The target is the urease accessory protein UreD from Streptomyces.

Target sequence: MTEAHVGHTHLFPGVRVRVDGPTSLRPCGLRLRFADGEETTAEVLVSEAGEAALAVEAYTTRAGTRLPARTWTVREHGADDDGLTLRLGPPLP

Starting nanobody, numbered sequentially rather than by an antibody scheme: QLQLVESGGGLVQAGGSMRLSCAASRNTYLDIMGWHRQAPGKQRELVAKILMHFTAYADSVKGRFTISRDNTKNTVYLQMNSLKVEDTAVYYCAAYDRNIGRYYWGQGTQVTVSS

Modelled complex:
């Protein structure tokens, strides 16, 4: 499973998610680690039209806040030698 | 409690088409809905899945199978075209609730592709 990291304890529009290894946007499962060390399962989704989203399972922060499962739009992405960065947009309803 | 009921399976000749349906007892738009299959002596494998309008397919069925949904009927479909003998299996509808991390399964429907 591909590892991913975010420098915050939760997701929000505009946040960047760093995906280790892959340099192209494609459907894949992620082990998503937050800044407080908590993890959840997430999945990169890509539609036939090329639209991307990040489906994130529910998780609990280290401080005890329960966050529900949400699917986030991917507003843009970019790659470098070390992996792929996703910039999230608004969550889908 | 989520209940899933598959229908549409049966016998079909190779090269033919078949459509499976999965009726859910509640709205599943926010769940990962999918079709899995299990051939005799093999492990159950993912065939196709759908979340909202996003879809994904096993490589062995890409271009031949299409997953779709009708949210007004809480129903997910699998359109299977260009069927091969290798597609013979019991097909199971599945729903994955991402908030509690639980799978719900239908009873399965047999699809048999004859040469």
């Amino acid at each position: 499973m591909t590892e991913a990291h975010v420098g915050h304890t939760h997701l929000f529009p505009g946040v960047r998610v760093r995906v280790d290894g892959p340099t192209s946007l494609r459907p894949c499962g992620l082990r998503l680690r937050f800044a407080d060390g908590e993890e959840t399962t997430a999945e990169v989704l890509v539609s036939e039209a090329g639209e991307a989203a990040l489906a994130v399972e529910a998780y609990t922060t280290r401080a005890g806040t329960r966050l529900p499962a949400r699917t986030w739009t991917v507003r843009e992405h970019g790659a470098d030698d070390d992996g792929l960065t996703l910039r999230l947009g608004p969550p889908l309803p | 409690q989520l209940q899933l009921v598959e229908s549409g399976g049966g016998l079909v000749q190779a090269g033919g088409s078949m459509r499976l349906s999965c009726a859910a007892s509640r709205n599943t738009y926010l769940d990962i809905m999918g079709w899995h299959r299990q051939a005799p002596g093999k492990q159950r494998e993912l065939v196709a899945k759908i979340l909202m309008h996003f879809t994904a397919y096993a490589d062995s069925v890409k271009g031949r199978f299409t997953i779709s949904r009708d949210n007004t009927k809480n129903t997910v479909y699998l359109q299977m075209n260009s069927l091969k003998v290798e597609d013979t299996a019991v097909y199971y509808c599945a729903a994955y609730d991402r908030n509690i991390g639980r799978y719900y399964w239908g009873q399965g429907t047999q699809v048999t592709v004859s040469s």

All structures here are predicted, and every statement about binding is computed from them rather than measured.

The first step is K49Y+F54M+Y96K. In the starting binder, K49 forms a salt bridge with target E43, Y96 hydrogen-bonds to target E57, and F54 lies against target L45, V46, S47, E51, A53 and L92. The calculation strongly disfavors the combination. No reliable binding pose emerges, probably because three contact sites are disturbed at once.

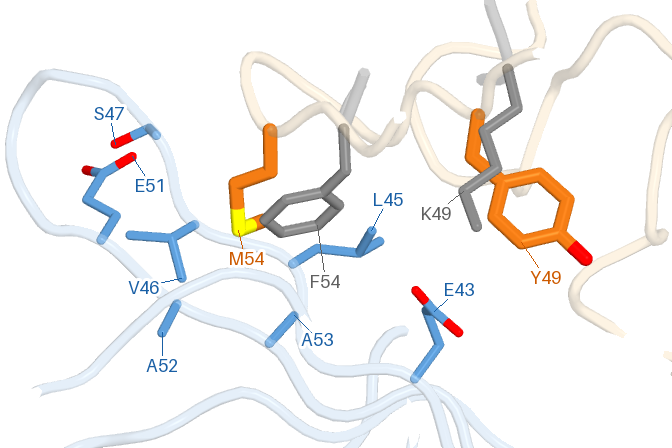
F54M and K49Y near target E43, L45 and E51, with old side chains gray, new ones orange and target residues blue. Dashes in these pictures mark polar contacts in a single prediction; the text follows the consensus of the predictions, so the two can differ.

Next, I32F enlarges a CDR1 residue that only grazes target E43. The variant is a far poorer predicted binder than the start. It cannot be placed with confidence, which suggests that the ring is hard to accommodate in this sequence.

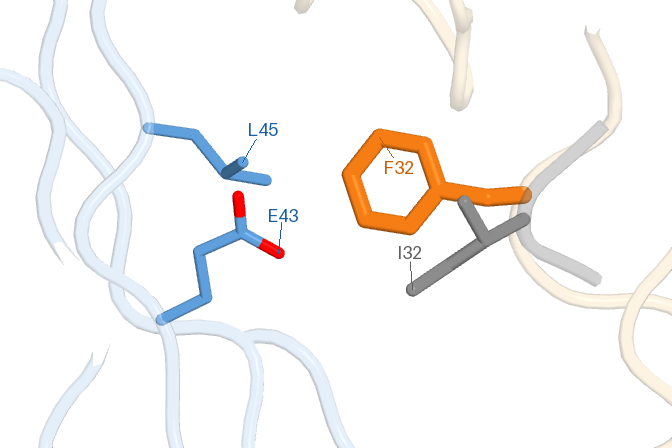
I32F near target E43 and L45, with the variant laid onto the earlier pose.

L51F alters the CDR2 leucine that rests on target L45. It is predicted to diminish binding greatly. No dependable pose results, perhaps because a rigid ring is too bulky for the leucine's space.

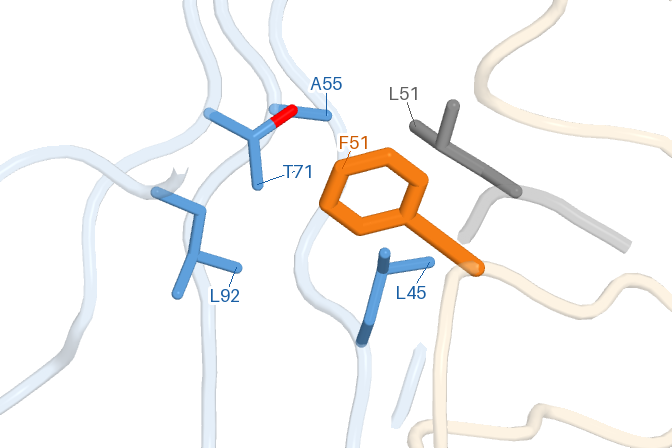
L51F beside target L45, A55, T71 and L92.

M52D+H53R+Y103L follows. Binder M52 touches target T71 and L92, H53 hydrogen-bonds to target E51, and Y103 in CDR3 has no consistent partner. The set is predicted to be helpful, and this variant becomes the incumbent. R53 makes a salt bridge with target E51, while D52 keeps only the L92 contact. Binder L51 reaches target T71, T55 gains a backbone hydrogen bond with target V46, and F54 leaves target L92. The new polar bonds may contribute, but no change is isolated.

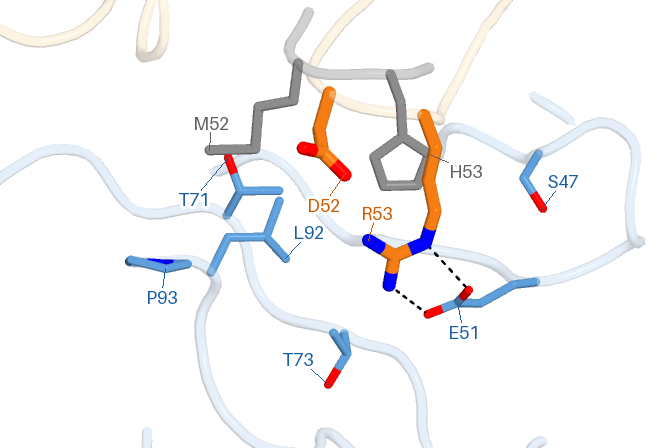
H53R and M52D near target E51, T71 and L92.

I32F is now applied to this incumbent, where I32 still only brushes target E43. It is predicted to be harmful. F32 settles on target L45 and A55, but binder L51 loses target L45, T55 loses its backbone bond, and Y96 no longer packs against target E57. The ring seems to gain its contacts at its neighbors' expense.

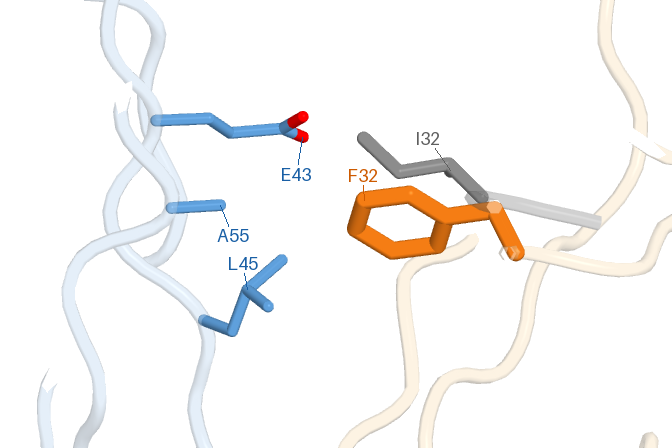
I32F with target E43, L45 and A55.

I32F+D52M+R53H pairs the same change with reversions of binder D52, which touches target L92, and R53, which pairs with target E51. Predicted binding falls far below the incumbent's. With no credible pose, there are no contacts to explain why.

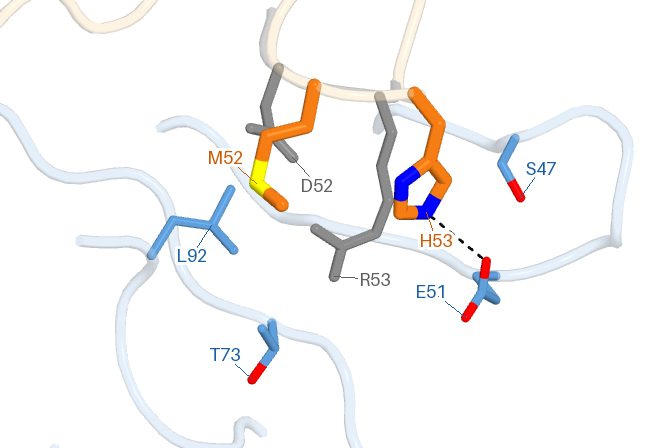
R53H and D52M near target S47, E51, T73 and L92.

D52L+R53H+F54L replaces those two CDR2 residues along with the ring covering target L45 to S47 and E51 to A53. It is heavily disfavored by the calculation. The binder's placement becomes uncertain, possibly because leucine covers less surface than the ring, although the changes cannot be separated.

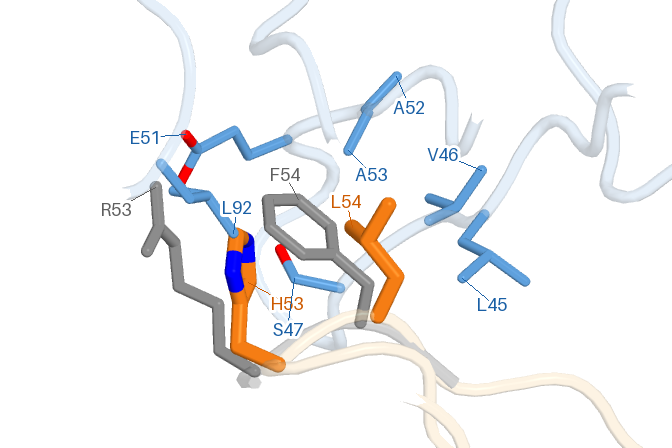
F54L and R53H near target L45, E51 and A53, with the variant laid onto the earlier pose.

In L30N+I32F+D52M, the outgoing binder residues have little to hold: L30 skims target P93, I32 skims target E43, and D52 touches target L92. The combination is predicted to boost binding and is carried forward. N30 remains peripheral, F32 lies on target L45 and A55, and M52 spans target T71 and L92. Binder F54 trades target A52 for L92, while L51 gives up target T71 and T55 its backbone bond. Added nonpolar packing may help, but I32F alone was disfavored, so its effect appears to depend on the accompanying changes.

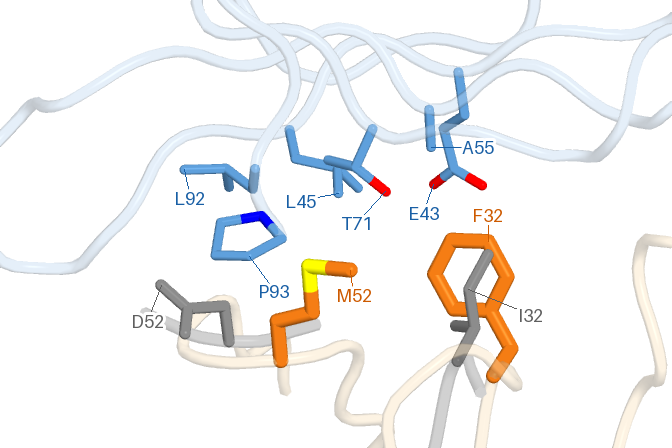
D52M and I32F among target L45, A55, T71 and L92.

F32Y+F54L+R98Y alters both binder rings on target L45, plus the CDR3 arginine that lies against target E57 and A69 and hydrogen-bonds to A58, R70 and T71. The result is a much poorer predicted binder. No reliable pose is found, plausibly because both nonpolar packing and a hydrogen-bond network are disrupted.

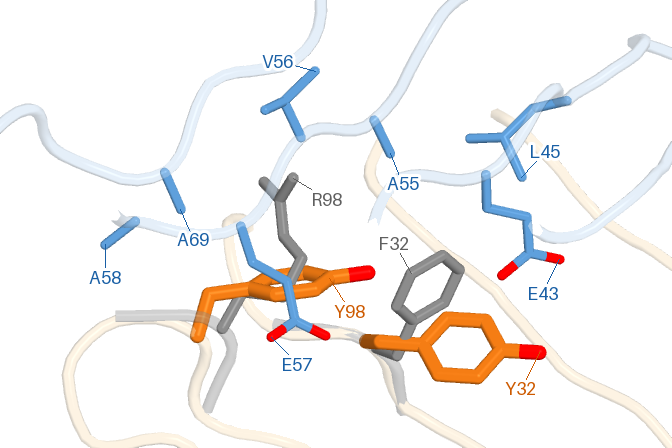
R98Y and F32Y near target L45, A55, E57 and A69, with the variant laid onto the earlier pose.

L51M puts a flexible, unbranched side chain in place of the leucine touching target L45. The calculation disfavors it. M51 contacts target T71 instead. Binder R98 gains a salt bridge with target E57 but loses its backbone bond to target A58, and Y96 loses its hold on target E57. Leucine's shape may help keep these surrounding contacts aligned.

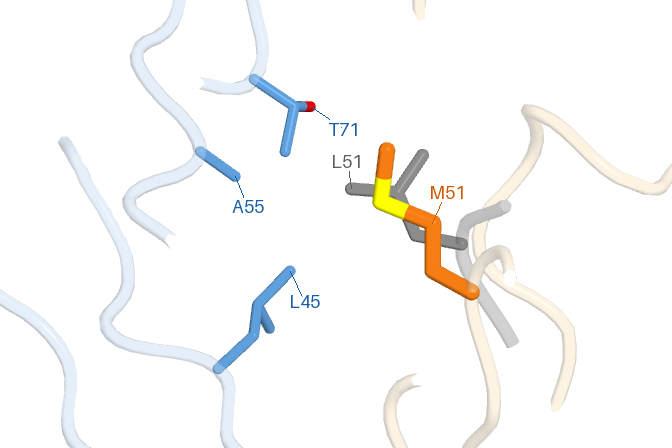
L51M near target L45, A55 and T71.

F54Y adds a hydroxyl to the ring lying across target L45, V46, S47, E51, A53 and L92. It is predicted to be harmless, with no clear gain, so the incumbent stays. Y54 keeps most of the patch, adding target A52 while losing E51 and L92. The shared six-membered ring probably does most of the work.

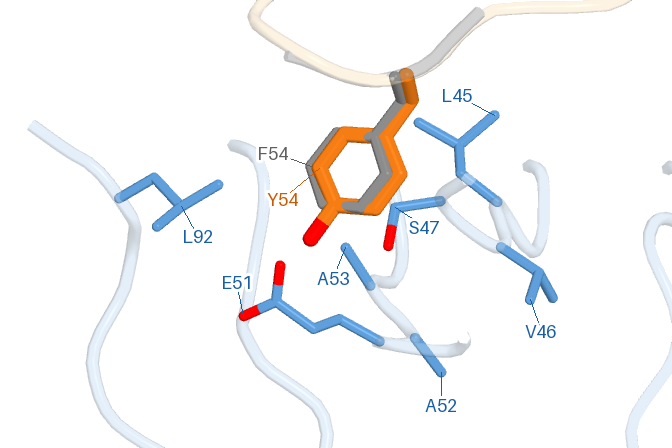
F54Y against target L45, V46, S47, A52 and A53.

F54H offers the same target patch a smaller, more polar ring. This is predicted to be very harmful. No confident placement remains, suggesting that aromatic character is insufficient without enough nonpolar surface.

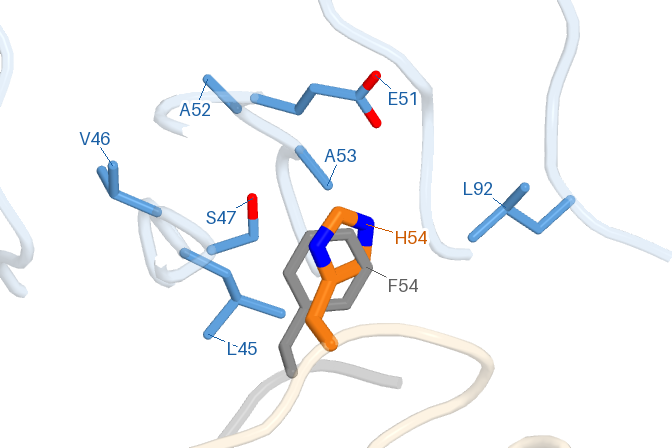
F54H near target L45, V46, S47 and A53.

R53K exchanges the binder's salt-bridge partner for target E51 with another cation. Predicted binding is essentially unchanged, and the incumbent keeps R53. K53 preserves the bridge, which may explain the tolerance, although binder F54 loses contact with target E51.

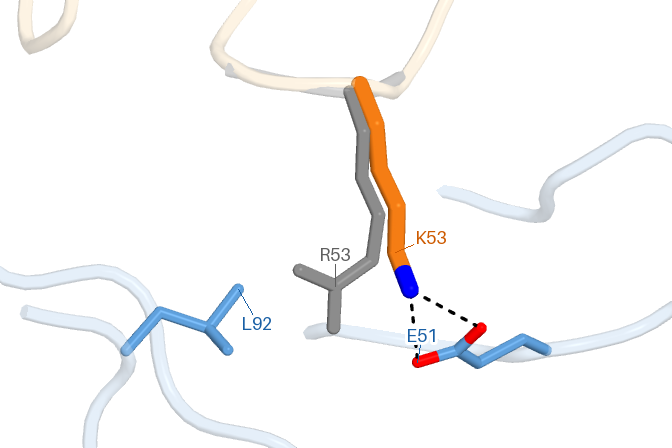
R53K beside target E51 and L92.

F54V substitutes a short, branched side chain for the ring that spans the patch around target L45 and A53. It is predicted to diminish binding sharply. V54 reaches only target L45, the pose shifts, and binder R53 loses its bridge to target E51. A large ring here likely helps position CDR2.

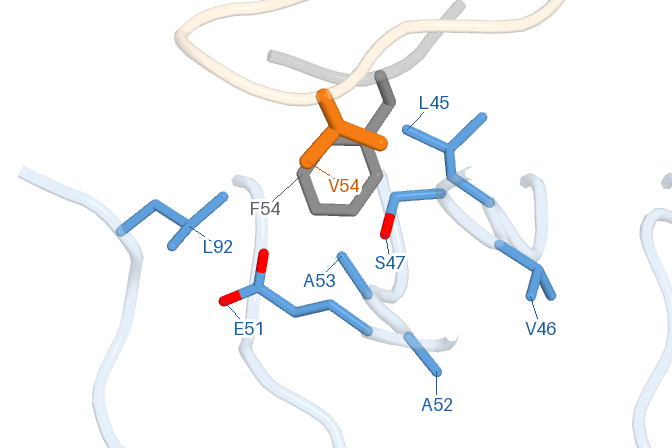
F54V near target L45, E51, A53 and L92.

F32T+M52Y+R53P changes the binder residues that contact, respectively, target L45 and A55, T71 and L92, and E51. The calculation strongly disfavors it, and no trustworthy pose appears. Proline cannot form the salt bridge and may distort the loop, though the other two changes could also be responsible.

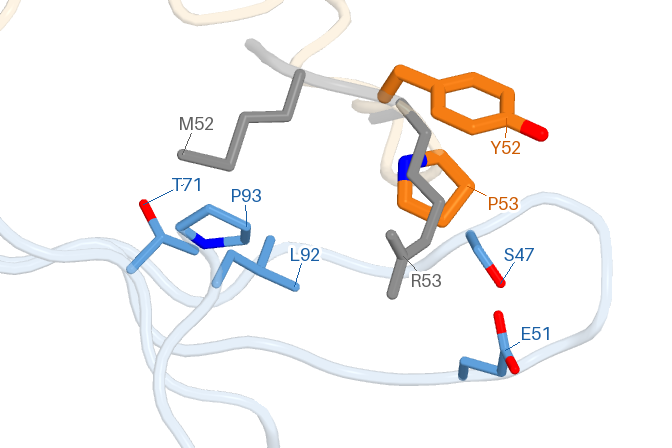
R53P and M52Y near target E51, T71 and L92.

The next step is F32N+T55N+N99Y. Binder F32 rests on target L45 and A55, T55 lightly touches target V46 and E48, and N99 hydrogen-bonds with target R66 and A69. This variant is a far poorer predicted binder. N55 gains a hydrogen bond to target E48, but N32 merely grazes target E43 and Y99 has no stable partner. Binder Y96 and R98 also lose contacts with target E57. One new bond apparently cannot offset these losses.

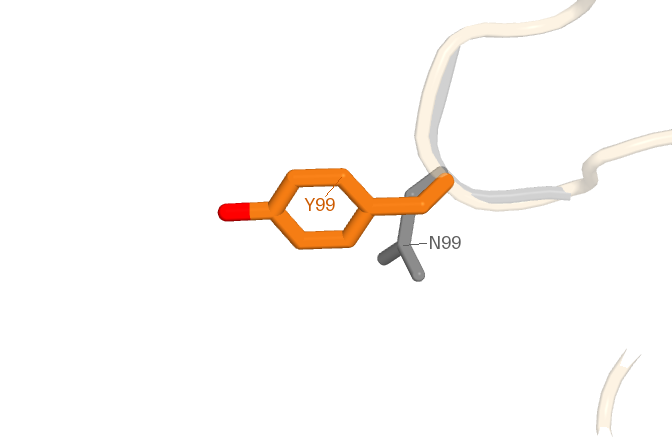
N99Y with the old binder laid onto the new pose and no target residue close enough to draw.

R53H, on its own, replaces the arginine paired with target E51. It is favored by the calculation and becomes the incumbent. H53 forms a hydrogen bond with target E51, so a salt bridge appears unnecessary. The compact ring may lose less freedom on binding than arginine or lysine, but the contacts alone do not explain the gain.

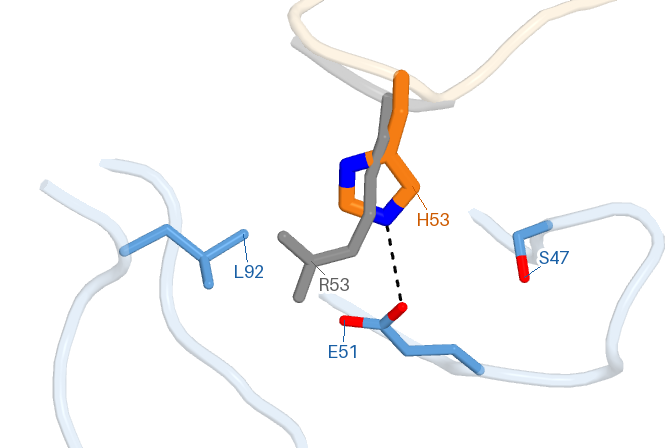
R53H with target S47, E51 and L92.

F32V+F54R+R98H replaces the two rings on target L45 and the arginine that hydrogen-bonds to target V56, A58, R70 and T71. It is predicted to be severely harmful, and the incumbent stands. No reliable pose survives. Lost packing, a charge on a largely nonpolar patch and the shorter reach of histidine may all contribute.

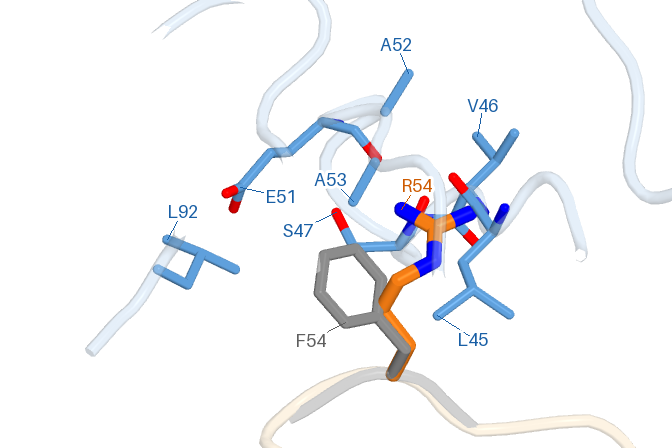
F54R near target L45, V46, E51 and A53, with the variant laid onto the earlier pose.

The best design overall is the start with L30N+I32F+Y103L, a far better predicted binder with a confidently modelled interface: QLQLVESGGGLVQAGGSMRLSCAASRNTYNDFMGWHRQAPGKQRELVAKILMHFTAYADSVKGRFTISRDNTKNTVYLQMNSLKVEDTAVYYCAAYDRNIGRLYWGQGTQVTVSS

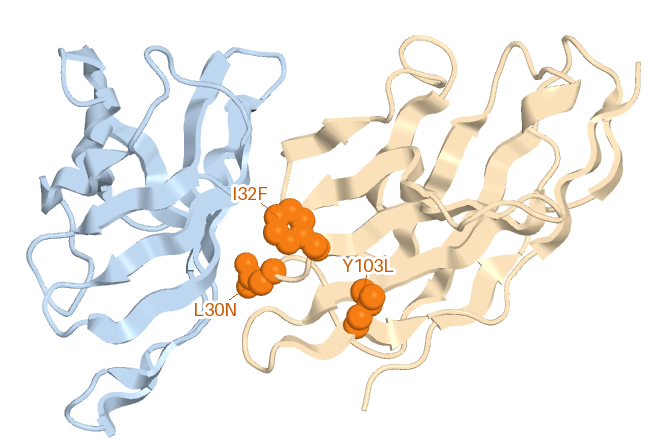
The final complex, with the target pale blue, the binder pale orange and side chains that differ from the start as orange spheres.

Against this target, the predictions favor nonpolar packing around target L45, flanked by polar contacts. On the binder, this means phenylalanine or tyrosine at 54, leucine at 51 and, in the best design, M52 against target T71 and L92. F32 adds packing on target L45 and A55, but appears in favored designs only alongside N30. Indeed, L30N is all that separates the best design from the strongly disfavored I32F+D52M+R53H variant, an effect that its faint contact with target P93 does not explain. Y103L has no demonstrated benefit of its own.

The favored polar contacts join binder K49 to target E43, Y96 to target E57, and position 53 to target E51, where histidine is preferred to arginine in the final background and lysine performs like arginine. Binder R98 and N99 add hydrogen bonds, many to the target backbone, although they, like K49 and Y96, are changed only in combinations. The predictions argue against valine or histidine at 54, phenylalanine or methionine at 51, and replacing several of the main anchoring residues at once.